# Designing a nanobody against a RelE/ParE family toxin

The surface covered by the nanobody in this study combined helices, short strands and an adjoining loop, with charged, aromatic and aliphatic side chains lying close together. It belonged to a RelE/ParE family toxin of a type II toxin-antitoxin system, from the bacterial candidate phyla.

Target sequence: MTQYTGKDIYADSNFEKEINLFPDDIREEMYLLFSELSDYGFLEYPNAKKLSGTDLFEVRVNHNGAWRCIYAYTQNHIVLLSAFRKKTMRTPLREINICLQRLTNLKN

Starting nanobody (VHH) sequence: QVQLQESGGGLVQAGGSLRLSCTVSGRLLSRALLGWFRQAAGKGREFVAAMKWLANIIYHTDSVKGRFTISKDSAKNTMYLQMNSLKPEDTAVYYCAHDPLGRGYDEPSEYINWGQGTQVTVSS

Backbone model:
Amino acid sequence: MTQYTGKDIYADSNFEKEINLFPDDIREEMYLLFSELSDYGFLEYPNAKKLSGTDLFEVRVNHNGAWRCIYAYTQNHIVLLSAFRKKTMRTPLREINICLQRLTNLKN
Amino acid sequence: QVQLQESGGGLVQAGGSLRLSCTVSGRLLSRALLGWFRQAAGKGREFVAAMKWLANIIYHTDSVKGRFTISKDSAKNTMYLQMNSLKPEDTAVYYCAHDPLGRGYDEPSEYINWGQGTQVTVSS
Repeated sequence: MTQYTGKDIYADSNFEKEINLFPDDIREEMYLLFSELSDYGFLEYPNAKKLSGTDLFEVRVNHNGAWRCIYAYTQNHIVLLSAFRKKTMRTPLREINICLQRLTNLKN
Repeated sequence: QVQLQESGGGLVQAGGSLRLSCTVSGRLLSRALLGWFRQAAGKGREFVAAMKWLANIIYHTDSVKGRFTISKDSAKNTMYLQMNSLKPEDTAVYYCAHDPLGRGYDEPSEYINWGQGTQVTVSS
């Protein structure tokens, strides 16, 4: 009997459209990271990090730009909230607020 | 060429549970999306849930949220739909389907390969 150590990943309805805008090679790297995130329940820096002052995390790919997917933990799952190309050193407050709003829609 | 086979349907009382299985044969691309759809008598195929096979990202329709859970067993090349708290309105033929490009999760027209379907009947 296999013991689960991972978590299911759900995504906001906007996530699919957002990540489909990524170049193919970047999107495939993200998919592999999501698989690892699901299997182990976490990712280690530099592949992911917590956003300071929030309960949000980002998956990180730094290949031909800075690419980010924001996620959070719920009680039972991981939820993917947004996908974007980062243009500054810090994630903008607007993006954080969008993710928090989307997180409410995915509760449970 | 991808082939799909559903199993696990049947008759169950309202409030009960069923687990559907979808066995996949053939090559799955990294973007591949596998979905569950259902068709009640006289209606079109309705999206239930889907997952990105490699990425493990899960989508579901609002009406089954909290009641149905999609999962996979990669070693068995099998996708599952655990259906709990079943209601008579869940009565339908359930299909699994495959979209190799994974461009949209809830559009039946994007799915290329379909299983034969398995009947789920929920009695009151």

Every structure and every effect on binding described here was predicted by computer, and none was measured. Replacements were made in the nanobody's binding loops, CDR1, CDR2 and CDR3, and each new design was built on the best design so far and compared with it. At first that was the starting nanobody, which could not be placed on the target with confidence.

1. The replacement of I to M at position 57, in CDR2, was predicted to be harmful. Methionine is hydrophobic like isoleucine, but unbranched and more flexible. Neither version had a reliable position on the target, so no contact could explain the difference.

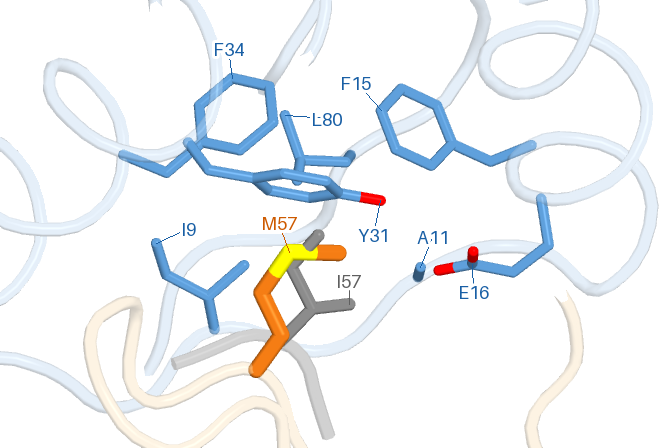
The I to M replacement at position 57, with the old side chain in gray, the new one in orange and target residues, including I9, F15, F34 and L80, in blue. Only one of the repeated predictions is pictured each time, with dashes for its possible hydrogen bonds; the description keeps to bonds found in a majority of the models.

2. A to V at position 55, also in CDR2, was disfavored by the calculation. Valine added branched bulk close to the backbone. The complex remained too uncertain to show whether that bulk met the target.

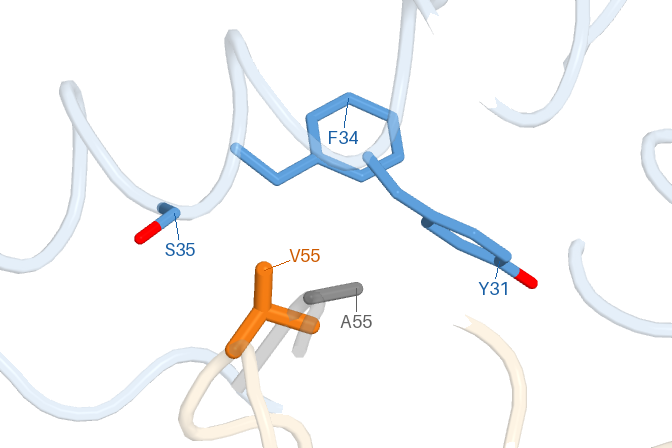
A to V at position 55, with target residues Y31, F34 and S35.

3. With Y to I at position 59, the nanobody was expected to be a weaker binder. This CDR2 side chain lost its aromatic ring and its hydrogen-bonding hydroxyl, but without a dependable model the cost could not be assigned to either.

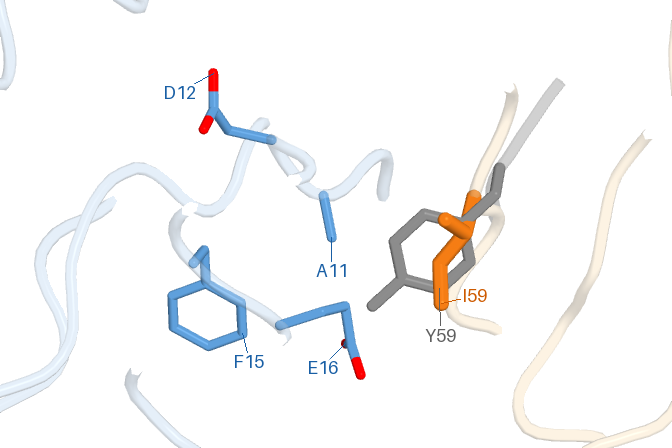
Y to I at position 59, with target residues A11, D12, F15 and E16.

4. The calculation disfavored L to F at position 54. A flat, rigid ring took the place of a smaller aliphatic side chain in CDR2. How the nanobody sat on the toxin was still unresolved, and so was the reason for the result.

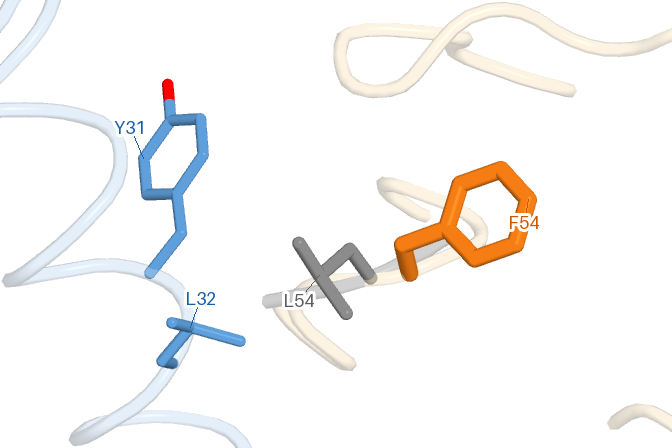
L to F at position 54, beside target residues Y31 and L32.

5. Combining L to F at position 54 with R to P at position 103 was predicted to be harmful. Proline removed a positive charge from CDR3 and restricted its backbone. No trustworthy contacts emerged to explain the effect of the pair.

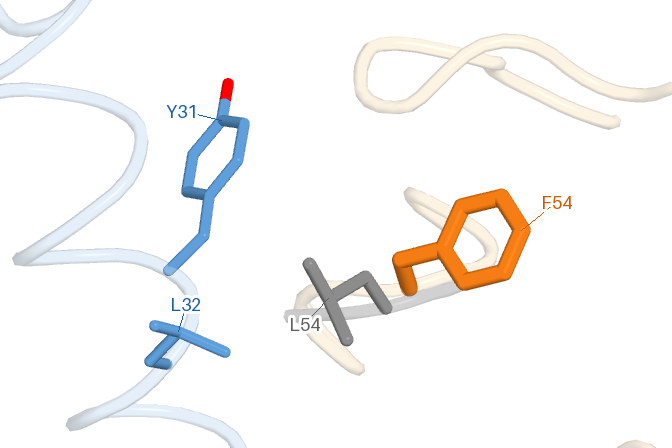
The L to F replacement at position 54 in this pair, with target residues Y31 and L32.

6. I to A at position 58 gave a design expected to bind more weakly. Most of a hydrophobic CDR2 side chain was cut away, again with no settled binding geometry to interpret. The starting nanobody remained the best design so far.

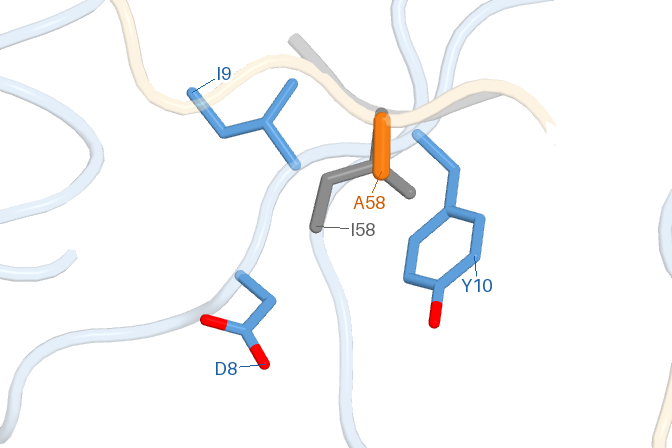
I to A at position 58, with target residues D8, I9 and Y10.

7. S to K at position 30, in CDR1, was predicted to be helpful. The nanobody now took up a confident position, in which its K30 lay against target E28. A long, positively charged side chain plausibly suited this acidic part of the helix, although the modelled contact was one of packing, with no salt bridge. K30 was carried forward.

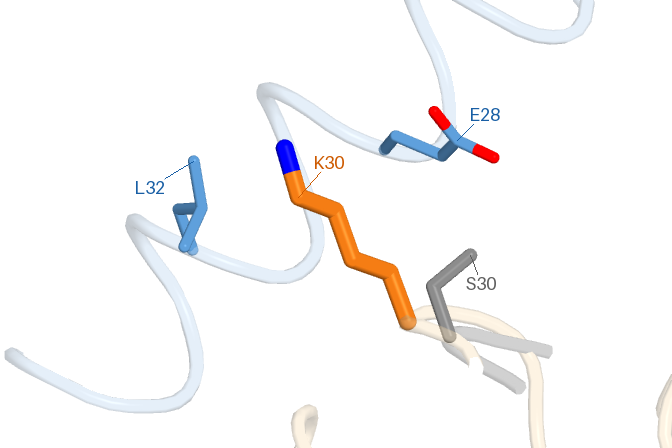
S to K at position 30, with target residues E28 and L32.

8. A to T at position 55, together with R to P at position 103, was strongly disfavored by the calculation. Beforehand, the nanobody's A55 had nestled against target Y31 and F34, while its R103 had formed hydrogen bonds with target N20 and a salt bridge with D24, despite the like charge of target R27 nearby. Afterwards, the complex could no longer be modelled reliably. Threonine may have crowded the aromatic patch, and proline lacks both the charge and the backbone NH of arginine, but their effects could not be separated. Neither was kept.

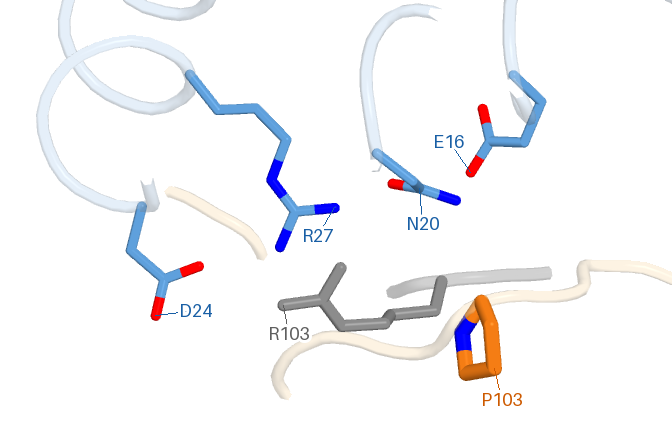
R to P at position 103, laid onto the earlier design's pose, with target residues E16, N20, D24 and R27.

9. With I to L at position 58, the nanobody was expected to be a stronger binder. Leucine, like isoleucine, rested on target D8 and Y10 and made a backbone-to-backbone hydrogen bond with target I9. The visible gain lay elsewhere, in a hydrogen bond from nanobody K52 to target Y31. Moving the side-chain branch away from the backbone may have let CDR2 settle better along the strand. L58 joined K30 in the best design so far.

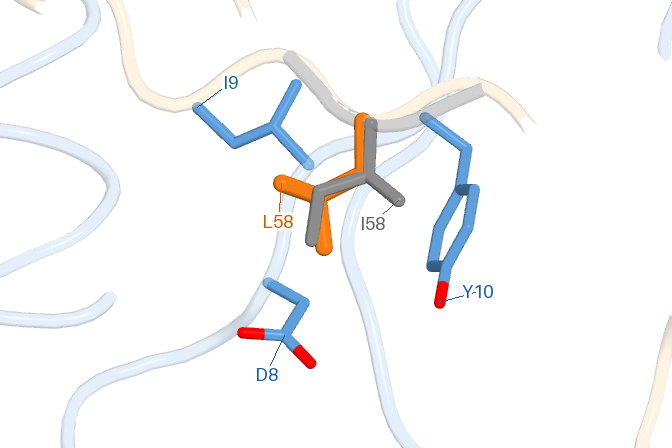
I to L at position 58, with target residues D8, I9 and Y10.

10. The same exchange next door, I to L at position 57, was predicted to be harmful. Isoleucine had touched target F34 and L80, whereas leucine kept L80 but traded F34 for I9 and F15. Packing was also lost between nanobody R31 and target R27, and between nanobody N56 and target S38. Since methionine had been disfavored here too, this hydrophobic site appeared to prefer the particular shape of isoleucine, which stayed.

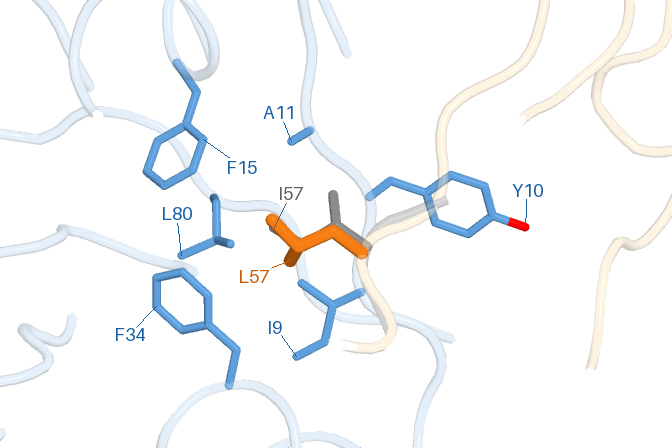
I to L at position 57, among target residues including I9, F15, F34 and L80.

11. Y to W at position 59 was expected to give a much weaker binder. Tyrosine had hydrogen-bonded to target E16, while tryptophan merely lay against it. Over in CDR1, nanobody R31 stopped packing against target D24, R27 and E28, suggesting that the larger ring had shifted the whole interface. Neither tryptophan nor the earlier isoleucine could offer a hydroxyl to the glutamate, which may be why tyrosine fared better. It was retained.

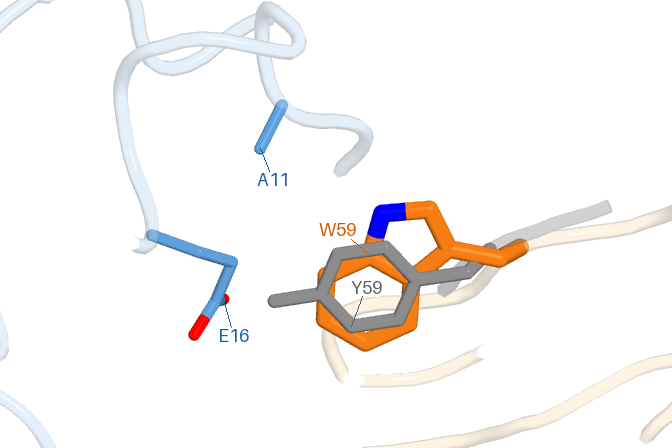
Y to W at position 59, with target residues A11 and E16.

12. The calculation strongly disfavored G to I at position 102, in CDR3. The glycine backbone had made a hydrogen bond with target R27, and with isoleucine the nanobody lost its well-defined placement. Glycine can adopt backbone angles that are difficult for a branched residue, so the loop may have needed it to hold its shape. G102 stayed.

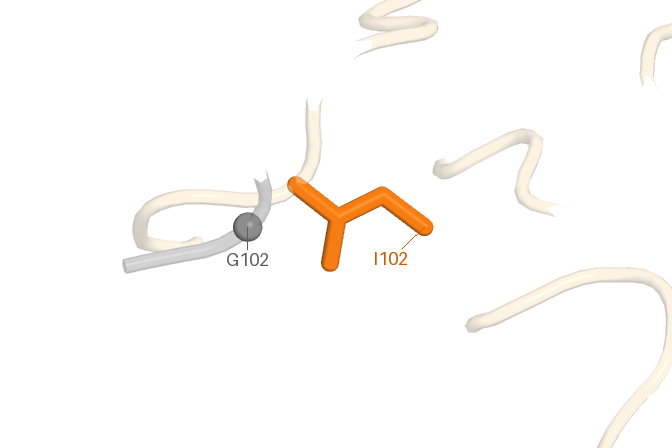
G to I at position 102, with no target residue near enough to be drawn.

13. R to Y at position 103 was predicted to be harmless, with no clear benefit. In the best design so far, the arginine's only steady contact was a backbone hydrogen bond to target N20. Tyrosine preserved it, packed against target N20 and R27, and hydrogen-bonded to D24, while nanobody I57 gained contact with target Y10. A positive charge thus seemed dispensable here, but the added contacts brought no advantage, and arginine was kept.

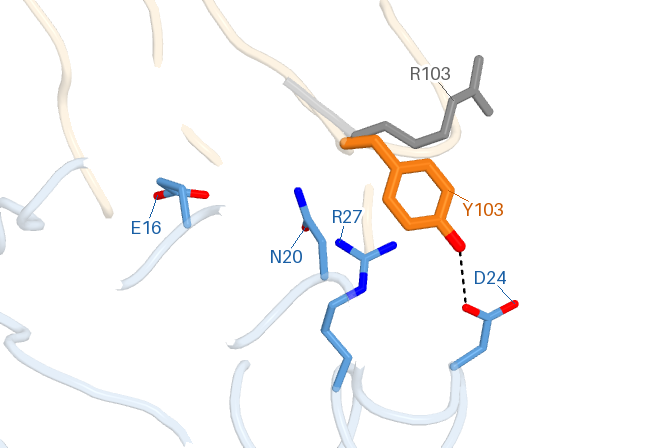
R to Y at position 103, with target residues E16, N20, D24 and R27.

14. L to T at position 54 was predicted to be very harmful. Leucine had covered target Y31 and L32 while its backbone hydrogen-bonded to target S35. With the shorter, more polar threonine, no reliable arrangement of the complex was found. This design probably depended on leucine to cover that hydrophobic patch, and the replacement was dropped.

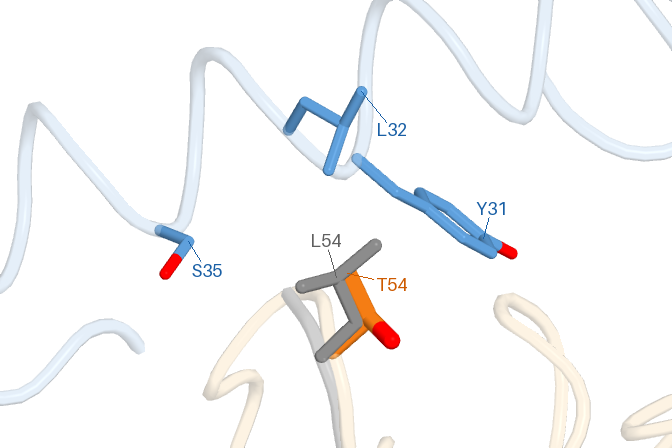
L to T at position 54, with target residues Y31, L32 and S35.

15. K to A at position 30 and R to M at position 31 were together favored by the calculation. Where K30 had leaned on target E28, alanine touched target Y31 and L32. Methionine kept the arginine's packing against target D24, R27, E28 and Y31, giving up salt bridges with D24 and E28 but also removing a positive charge from beside R27. The backbones of the new residues hydrogen-bonded to target E28, which nanobody L29 now touched as well. In CDR2, the A55 backbone gained a hydrogen bond to target S38, and N56 gained one to target D8. Meanwhile, nanobody K52 lost its salt bridge with target E16 and its hydrogen bond to target Y31, and nanobody L54 left that same tyrosine. Uncharged side chains may have let CDR1 sit closer to the helix, though neither replacement could be credited alone. Both were carried forward.

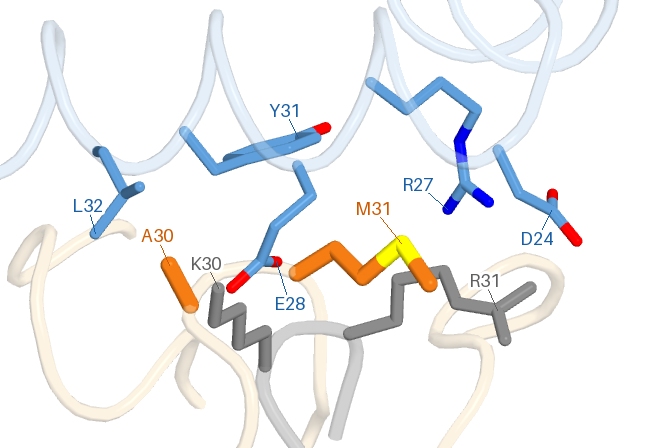
K to A at position 30 and R to M at position 31, with target residues D24, R27, E28, Y31 and L32.

16. A design with L to S at position 29 and M to V at position 31 was expected to be a stronger binder. Serine gave up the leucine's contact with target E28 and made no lasting one of its own. Valine still packed against target R27, E28 and Y31 but no longer reached D24. Nanobody K52 regained its hydrogen bond to target Y31, while nanobody L54 and I57 gained packing against target S35 and L80, respectively. In exchange, nanobody A30 lost its hydrogen bond to target E28 and its contact with Y31, and nanobody A55 lost its bond to target S38. A more compact CDR1 may have allowed CDR2 to seat better, but the share of each replacement was unknown. This became the best design so far.

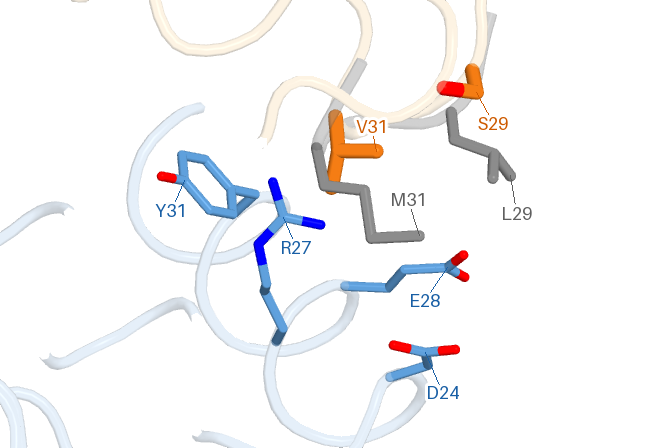
L to S at position 29 and M to V at position 31, with target residues D24, R27, E28 and Y31.

17. W to Y at position 53, paired with L to T at position 54, was neither favored nor disfavored by the calculation. Neither aromatic residue at position 53 made lasting contact with the target. Threonine kept the backbone hydrogen bond to target S35 and lost the leucine's packing there. The contrast with design 14 suggested that context mattered: nanobody L54 no longer covered target Y31 and L32, and nanobody A30 now touched L32, so there may have been less to lose. Compensation by the new tyrosine could not be excluded. The pair was not adopted.

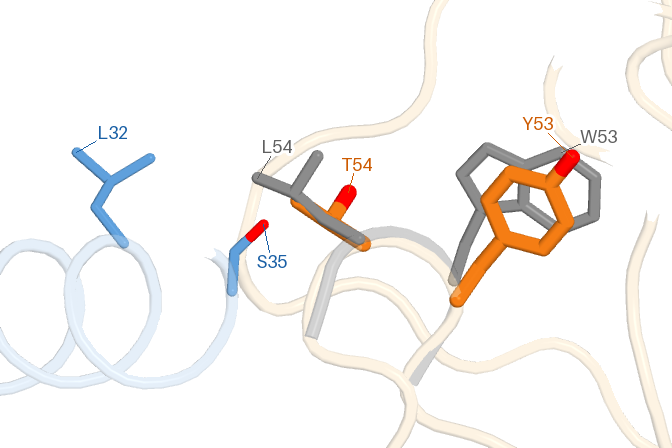
W to Y at position 53 and L to T at position 54, with target residues L32 and S35.

18. With A to L at position 30 and A to V at position 55, the nanobody was expected to be a far weaker binder. Leucine added target Y31 to the alanine's contact with L32, while position 55 moved from target F34 to Y31 and S35. Nanobody V31 lost its packing against target R27 and E28, and nanobody K52 lost its hydrogen bond to target Y31. Extra bulk around that tyrosine probably pushed the loops out of place, though either replacement could have been responsible. Both alanines stayed.

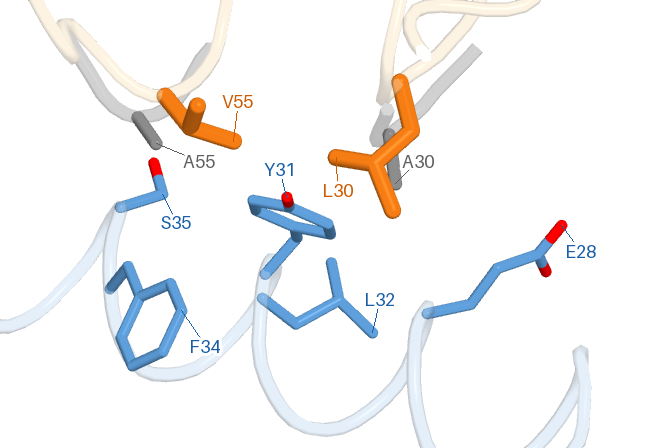
A to L at position 30 and A to V at position 55, with target residues E28, Y31, L32, F34 and S35.

The best design overall was design 16, which had a confidently modelled interface and was expected to be a far stronger binder than the starting nanobody. It differed from the start by L to S at position 29, S to A at position 30, R to V at position 31 and I to L at position 58.

Final sequence: QVQLQESGGGLVQAGGSLRLSCTVSGRLSAVALLGWFRQAAGKGREFVAAMKWLANILYHTDSVKGRFTISKDSAKNTMYLQMNSLKPEDTAVYYCAHDPLGRGYDEPSEYINWGQGTQVTVSS

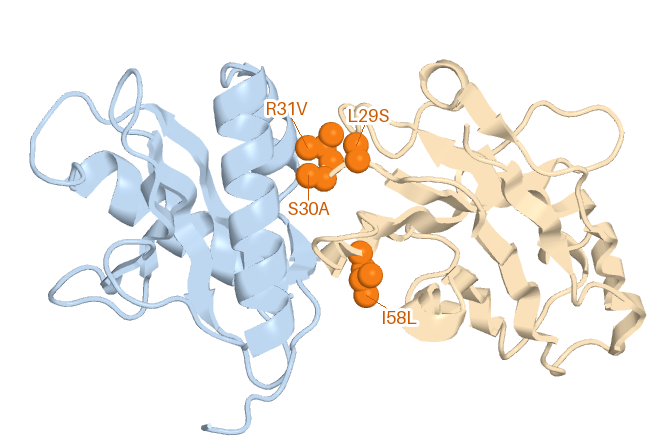
The whole final complex, with the target in pale blue, the nanobody in pale orange and the side chains that differ from the start as orange spheres.

Against this target, the predictions favored a compact, uncharged stretch of CDR1 on the helix, with nanobody A30 on target L32 and nanobody V31 on target R27, E28 and Y31. Despite the acidic residues there, salt bridges from position 31 were dispensable, and position 29 needed no contact at all.

In CDR2, they favored closely fitting hydrophobic side chains supported by hydrogen bonds. Leucine at position 58 lay over target D8 and Y10, while its backbone and that of nanobody N56 paired with target I9. Isoleucine at position 57 fitted among target I9, Y10, Y31 and L80, and alanine at position 55 met target F34. Hydrogen bonds joined nanobody Y59 to target E16, nanobody K52 to target Y31, and the backbone at position 54 to target S35. In CDR3, the preference was for glycine at position 102, with its backbone bonded to target R27, and for arginine or tyrosine at position 103, either of which could hydrogen-bond to target N20 and reach D24.

The predictions argued against reshaping I57, exchanging Y59 for isoleucine or tryptophan, adding bulk at G102 or enlarging positions 30 and 55 together. Proline at position 103 appeared only in disfavored pairs, and shortening L54 was costly when it covered target Y31 and L32. Overall, the calculation favored side chains that let all three loops sit on the toxin together, and extra contacts at a single position were no guarantee of a gain.